The target is damage-inducible protein DinB from Acidobacteriaceae, possibly a single domain of it.

Target sequence: MITISGNELQAWVDVVSQRWKDFIRAHPQVLTLPCDIRETQTVAQLLQHIVAVELRYAQRLAGVEETPYDSIPFDSAESIYHTHDQAMSVLSVVADRDDSFWDEWIQFATRSAGTMELPRHTVFVHLFMHSVRHYAQLATLVRQHGYPVDFAMDYIIMRPKNRPA

Starting nanobody (VHH), numbered sequentially along the chain: QVQLQESGGGLVQAGGSLRLSCAASGSISSIERLTWYRQAPGKQREWVATMSFFGLTGYASSVEGRFTLSRDNAKNTVYLQMNSLKPEDTAVYYCNLKSYAGRYWGQGTQVTVSS

Predicted structure:
């Protein structure tokens, strides 16, 4: 059976997030670039969307009150990635729960599609796959505006495993 | 390298209290969370409680309301205050620290709750 480790998936997205944070800190004008992905108008709003989904889905997984989307800041690399750090901290509270917790179905409302009911492990995977998908869109967008993204985001490059002895 | 030392276990009557400590030493960087597990004889190790780096806490339903996590950052120590103890809480309690570098385990401390 082929499986993916949740710890590896989270570690991969954490590295990607840190590299994007550093990139935005080096090129803060990137935040003002135009963006037409979904209902976002700027790269800052796309980054807000990425970290807001991370935080709000982490909160759904943990069963705590969701932060309102519109209250999530997007004015700087620091404010955007503070939200990411908050999301990872919320996930840490439940990360070590057993399989029965992760197999449990949870219900939640979405902004676009009404109420959904899904297993926690599906929501966990979606959280990180959503971020990676949007970072792939972002990498193309910023490169087309003349900002070369010269760091790797590929799963196989960022977290090679040591072979067991 | 990180070393973890649990302490504070012992024998207590049902309804009593204990406070477990998990003190971390060594080169501690990039802490993600500290988790308490317990293992009773003949049973699988079970999750008890977790404290995240930002101080958020979560508890197993069997201990929620009775157990409380706290920390002393100056001592690099996390505490598990266990109140209203029941014979079912009898187990070896282990702390686990997850950092970006890996996972670290303590040796465990025995908690025995007599009826």
């Amino acid at each position: 059976m082929i499986t993916i480790s949740g710890n590896e998936l989270q570690a991969w997205v954490d590295v990607v997030s840190q590299r994007w944070k550093d990139f935005i800190r080096a090129h803060p004008q990137v935040l003002t670039l135009p963006c037409d992905i979904r209902e976002t108008q700027t790269v800052a709003q796309l980054l807000q969307h990425i970290v807001a989904v991370e935080l709000r889905y982490a909160q759904r997984l943990a069963g705590v009150e969701e932060t309102p989307y519109d209250s999530i800041p997007f004015d700087s690399a620091e404010s955007i990635y503070h939200t990411h750090d908050q999301a990872m901290s919320v996930l840490s509270v439940v990360a070590d729960r057993d399989d029965s917790f992760w197999d449990e179905w949870i219900q939640f409302a979405t902004r676009s599609a009404g109420t959904m009911e899904l297993p926690r492990h599906t929501v966990f995977v979606h959280l990180f796959m959503h971020s990676v998908r949007h970072y792939a869109q972002l990498a193309t967008l910023v490169r087309q505006h003349g900002y070369p993204v010269d760091f790797a985001m590929d799963y196989i490059i960022m977290r090679p495993k040591n072979r067991p002895a | 390298q990180v070393q973890l030392q649990e302490s504070g276990g012992g024998l207590v009557q049902a309804g009593g209290s204990l406070r477990l400590s998990c003190a971390a030493s060594g080169s501690i960087s990039s802490i993600e969370r500290l988790t308490w597990y317990r293992q009773a004889p003949g049973k699988q190790r079970e999750w008890v409680a977790t404290m995240s780096f930002f101080g958020l806490t979560g508890y197993a339903s069997s201990v929620e309301g009775r157990f409380t996590l706290s920390r002393d950052n100056a001592k690099n120590t996390v505490y598990l205050q266990m109140n209203s103890l029941k014979p079912e809480d009898t187990a070896v309690y282990y702390c686990n620290l997850k950092s970006y570098a890996g996972r670290y385990w303590g040796q465990g401390t025995q908690v025995t709750v007599s009826s």

All structures and binding outcomes here come from prediction, and none has been measured.

## Mutant 1: Thr35Tyr

Thr35, in the nanobody's CDR1, rests against the target's Asp96 and hydrogen-bonds to it. Tyrosine here is predicted to diminish binding sharply. No reliable complex emerges, perhaps because the ring is too large for the space beside Asp96. The starting design remains the template.

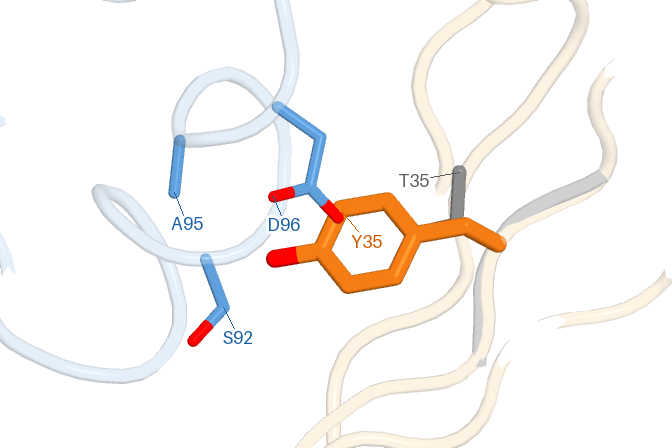
Thr35Tyr laid onto the earlier pose near target Ser92, Ala95 and Asp96, with the old side chain gray, the new one orange and target residues blue. Only one of the repeated predictions is pictured each time, with dashes for its possible hydrogen bonds; only those that persist from model to model count as bonds in the text.

## Mutant 2: Thr50Met

Thr50 in CDR2 lies against the target's Val93. With methionine, predicted binding falls steeply, and the mutation is dropped. The nanobody finds no convincing placement, which suggests little room for a longer side chain.

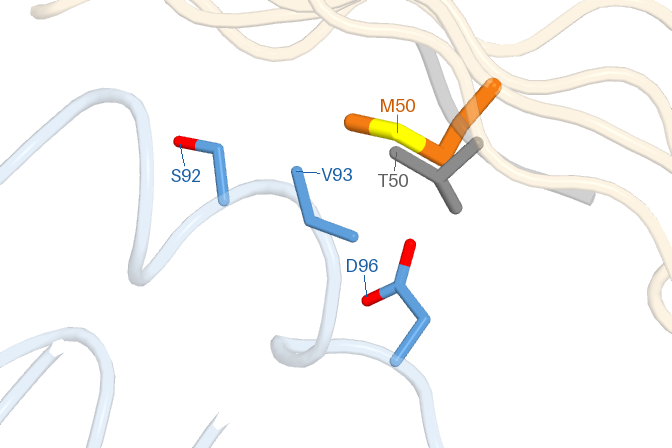
Thr50Met with target Ser92, Val93 and Asp96.

## Mutant 3: Phe54Asp

Phe54 in CDR2 covers the target's His82, Asp85 and Ser89. Aspartate is predicted to boost binding, and this mutant becomes the template. Asp54 gives up the ring's contacts and hydrogen-bonds to Ser89. This polar patch probably suits a small hydrogen-bond acceptor better than a hydrophobic ring.

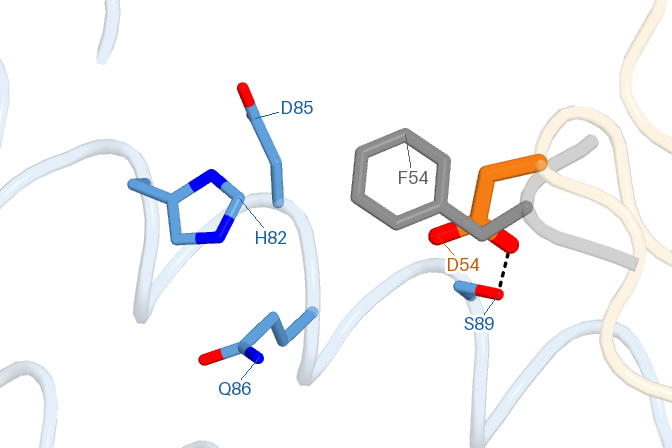
Phe54Asp with target His82, Asp85 and Ser89.

## Mutant 4: Ile31Arg and Ser52Asn

Ile31 in CDR1 has no consistent contact with the target, while Ser52 in CDR2 touches and hydrogen-bonds to the target's Ser89. Together the mutations are predicted to boost binding, and both enter the template.

Arg31 lies against target Asp14 and Met88 and forms salt bridges with Asp14 and Asp85. Asn52 hydrogen-bonds to Ser89, including its backbone, and to Ser92, and also touches Val93. Meanwhile the nanobody's Lys98 replaces Arg103 as a partner of target Asp96. Charge pairing and a richer hydrogen-bond network could both help, and this mutant cannot separate them.

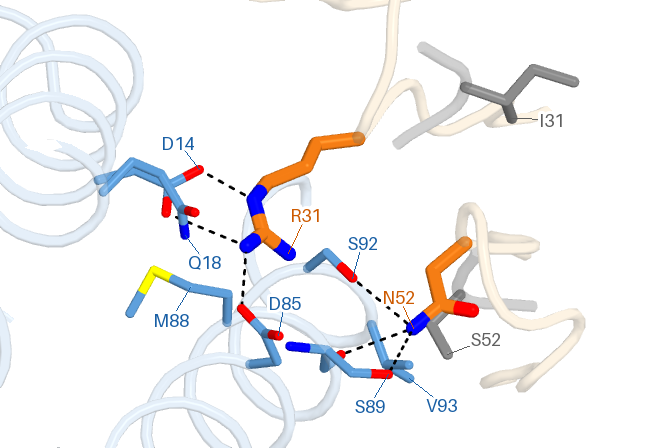
Ile31Arg and Ser52Asn with target Asp14, Asp85, Met88, Ser89 and Ser92.

## Mutant 5: Arg33Glu

Arg33 in CDR1 contacts the target's Ser92 and forms a salt bridge with Asp96. Reversing its charge is predicted to diminish binding greatly, so the template stands. The complex cannot be placed with confidence. Glutamate would both remove the salt bridge and bring a repelling charge toward Asp96.

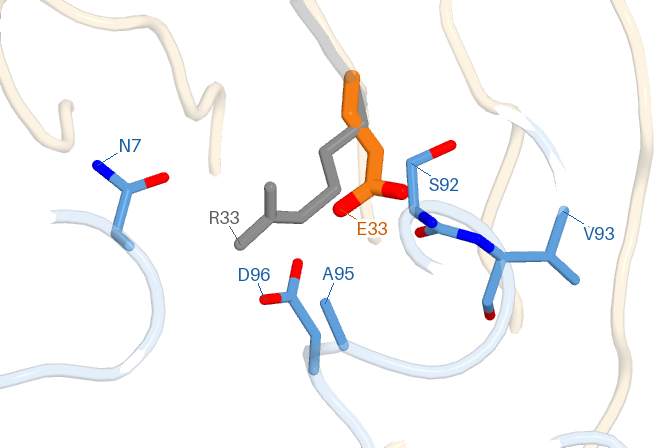
Arg33Glu laid onto the earlier pose near target Ser92, Ala95 and Asp96.

## Mutant 6: Arg31Lys and Arg33Met

In the template, Arg31 pairs with target Asp14 and Asp85, and Arg33 with Asp96. The double mutant has far weaker predicted binding and is set aside. It yields no dependable structure. Methionine cannot form a salt bridge, and lysine may span separate carboxylates less well than arginine, so either mutation could be responsible.

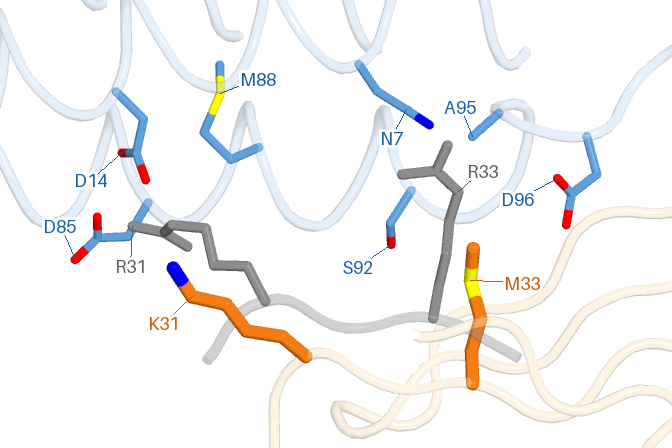
Arg31Lys and Arg33Met with target Asp14, Asp85 and Asp96.

## Mutant 7: Phe53Met

Phe53 in CDR2 leans on the target's Ser89. Methionine is predicted to diminish binding substantially and is not kept. Met53 makes no lasting contact, the neighboring Asn52 loses its packing against target Ser92, and Leu56 moves from Val93 to Ser89. Hydrophobicity alone appears insufficient, and the rigid ring may steady the loop.

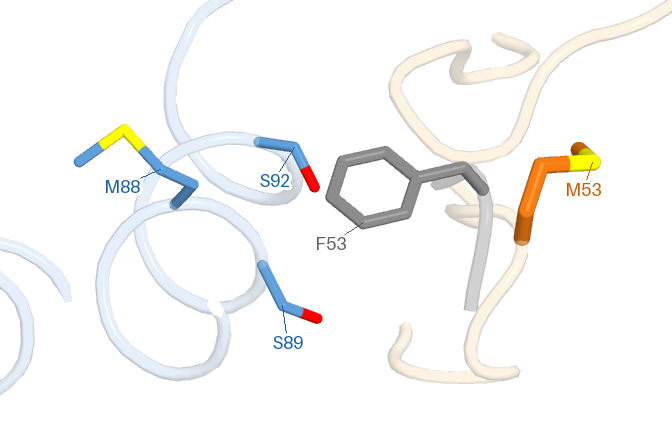
Phe53Met with target Met88, Ser89 and Ser92.

## Mutant 8: Phe53Asn

The same ring against target Ser89 now becomes a small amide. A large drop in binding is predicted, leaving the template unchanged. Asn53 does not engage the target, and Asn52 again loses its packing on Ser92. The amide is probably too small to stand in for the ring.

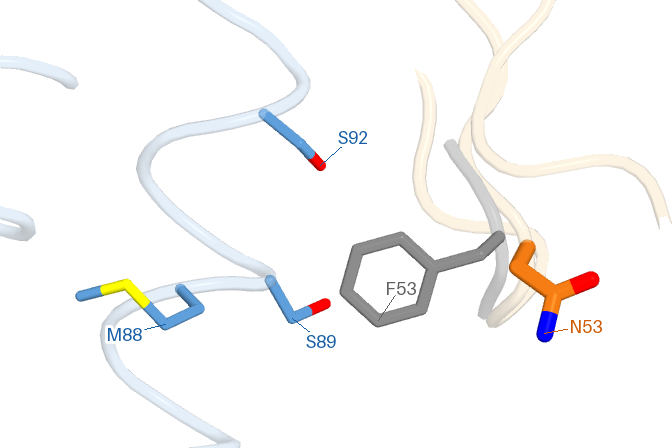
Phe53Asn with target Met88, Ser89 and Ser92.

## Mutant 9: Phe53Gln

Glutamine puts a longer amide in place of Phe53 and its contact with target Ser89. It is predicted to diminish binding severely, and Phe53 stays. Gln53 finds no steady partner. Leu56 picks up target Ser89 and Val90, but packing loosens between Asn52 and Ser92 and between Thr35 and Asp96. Extra reach does not seem to replace a flat aromatic face.

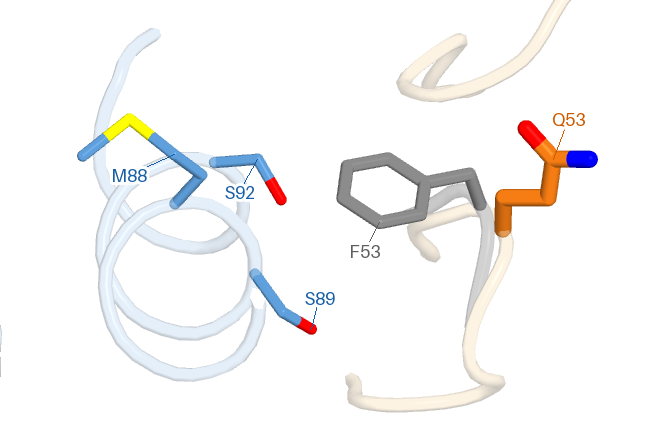
Phe53Gln with target Met88, Ser89 and Ser92.

## Mutant 10: Lys98Tyr

Lys98 in CDR3 touches the target's Asp96 and forms a salt bridge with it. Tyrosine is predicted to boost binding, making this mutant the new template.

Tyr98 settles against target Asn7. The nanobody's Arg103 resumes its salt bridge with Asp96, and framework Tyr37 gains a hydrogen bond to that residue's backbone. The losses are Ser99's backbone hydrogen bond to Asn7 and Arg31's packing on Asp14, although their salt bridge survives. Lysine is probably dispensable because Arg103 can supply the charge, freeing position 98 to add packing.

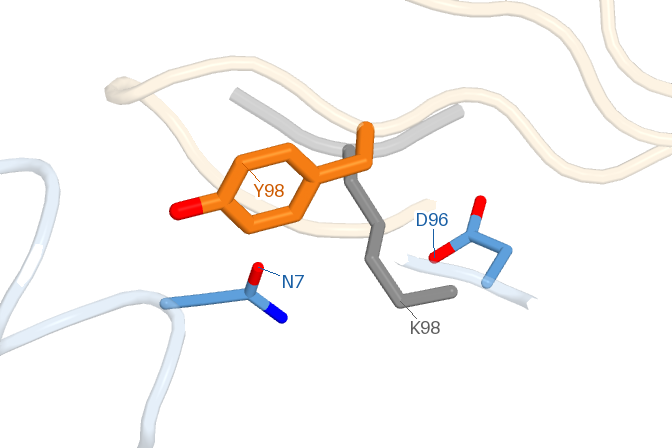
Lys98Tyr with target Asn7 and Asp96.

## Mutant 11: Gly58Asp

Gly58 in CDR2 only grazes the target's Val93. Aspartate leaves predicted binding essentially unchanged and is not adopted. Asp58 forms a salt bridge with target Arg97, but Tyr37 loses its hydrogen bond to the Asp96 backbone. The gain and loss may cancel.

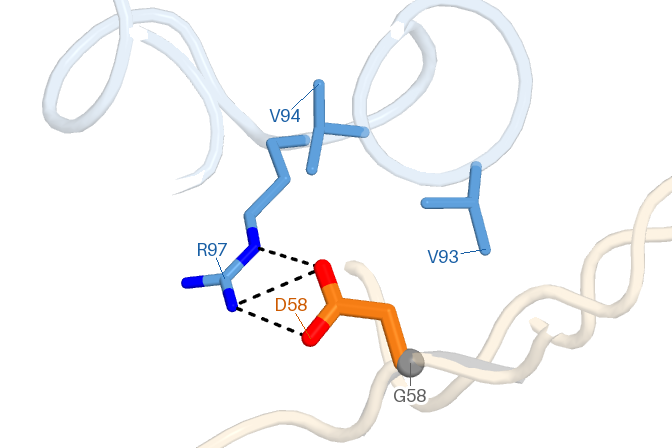
Gly58Asp with target Val93 and Arg97.

## Mutant 12: Phe53Ser and Tyr98Lys

Phe53 now rests on target Met88 and Ser89, and Tyr98 on Asn7. The pair of mutations is predicted to diminish binding heavily, and neither is retained.

Ser53 is out of steady contact, while Lys98 returns to its salt bridge with target Asp96. Thr35 loses packing on Asp96, and hydrogen bonds from Tyr37 to Asp96 and from Arg33 to Asn7 disappear. Both mutations plausibly contribute, since one removes a ring that has resisted replacement and the other undoes a gain.

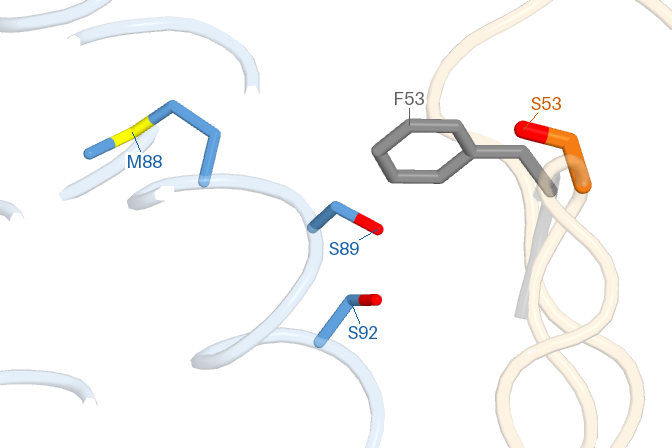
Phe53Ser with target Met88, Ser89 and Ser92.

## Mutant 13: Gly102Asn

Gly102 in CDR3 has no regular contact with the target. Asparagine is predicted to diminish binding, so glycine stays. Asn102 makes no contact either, yet the nanobody's Tyr100 loses its packing and hydrogen bond with target Asp14, and Phe53 leaves Met88. The effect looks indirect: glycine may permit a loop shape that positions Tyr100.

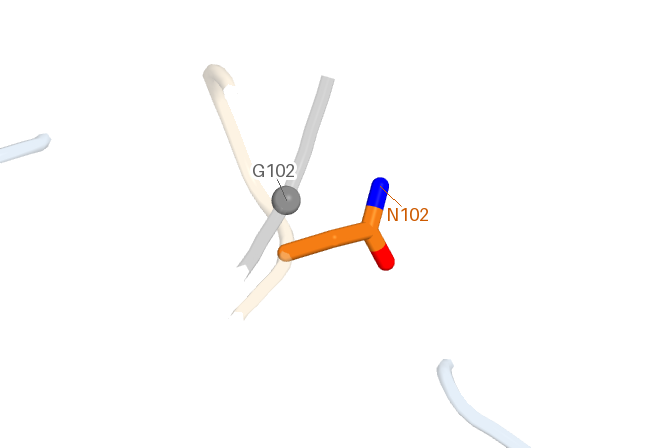
Gly102Asn, with no target residue near enough to be drawn.

## Mutant 14: Thr50Phe

Thr50, which sits against target Val93 in the template, is exchanged for an aromatic residue. Predicted binding is much weaker, and the mutant is discarded. The nanobody docks differently, with Phe50 against target His82 and Asp85. As with methionine, the likely problem is too much bulk for the original site.

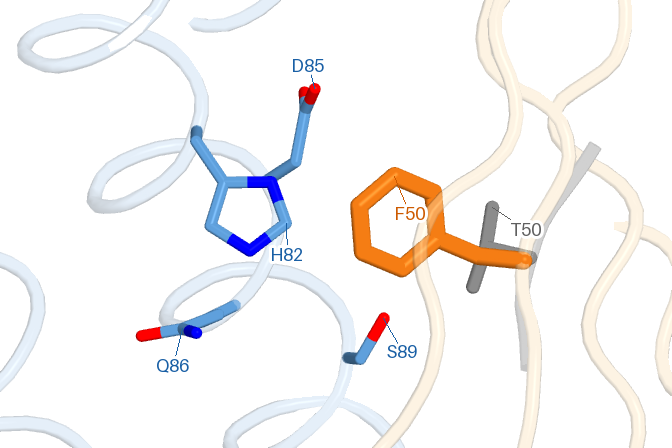
Thr50Phe near target His82, Asp85 and Ser89, with the old binder laid onto the new pose.

## Mutant 15: Arg31Gln

Arg31 bridges the target's Asp14 and Asp85 and lies against Met88. Glutamine is predicted to diminish binding and is not carried forward. Gln31 holds none of these contacts, and Phe53 also loses Met88. A shorter, neutral side chain cannot pair with the aspartates as arginine does, which suggests Arg31 contributes to the gain in mutant 4.

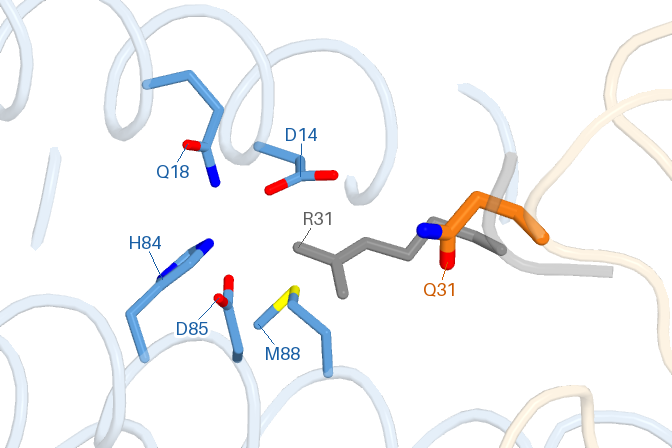
Arg31Gln with target Asp14, Asp85 and Met88.

## Mutant 16: Gly58Asp and Ala101Phe

Gly58 just brushes target Val93, and Ala101 in CDR3 has no stable contact. In combination, the mutations are predicted to diminish binding greatly, and the template is kept.

Asp58 again pairs with target Arg97, while Phe101 finds no partner. The nanobody shifts, losing the hydrogen bonds from Tyr37 to the Asp96 backbone and from the Trp47 backbone to Asp98. Because Gly58Asp alone changes little, the likely cause is Phe101, alone or together with Asp58, though its contacts do not show why.

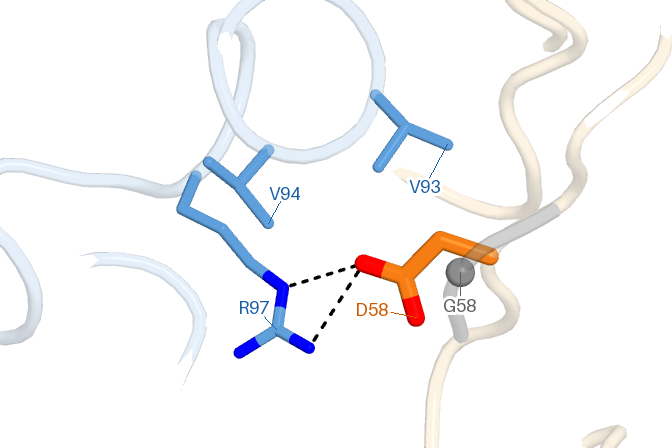
Gly58Asp with target Val93 and Arg97.

## What the target favors

The best design is mutant 10, which carries Ile31Arg, Ser52Asn, Phe54Asp and Lys98Tyr. It has a confidently modelled interface and is predicted to bind far better than the starting nanobody.

Final sequence: QVQLQESGGGLVQAGGSLRLSCAASGSISSRERLTWYRQAPGKQREWVATMNFDGLTGYASSVEGRFTLSRDNAKNTVYLQMNSLKPEDTAVYYCNLYSYAGRYWGQGTQVTVSS

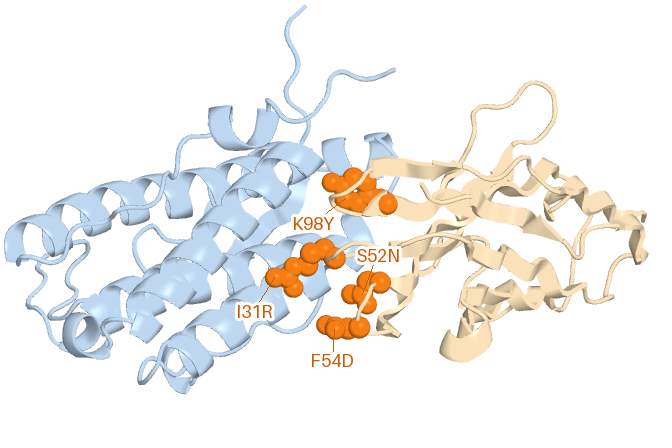
The final complex, with the target pale blue, the nanobody pale orange and side chains that differ from the start as orange spheres.

The predictions favor arginines facing the target's aspartates: Arg31 for Asp14 and Asp85, and Arg33 and Arg103 for Asp96. That loop residue is the hub of the interface, also held by the nanobody's Thr35, Tyr37 and Trp47.

Along the target helix bearing Ser89, Ser92 and Val93, they favor compact polar residues at nanobody positions 50, 52 and 54, with the Phe53 ring over Met88 and Ser89. In CDR3, Tyr98 suits target Asn7, and Tyr100 meets Ala11 and Asp14, apparently helped by Gly102.

They disfavor bulk at positions 35 and 50 and probably 101, loss of positive charge at 31 or 33, and non-aromatic residues at 53. An added salt bridge to target Arg97 brings no predicted benefit.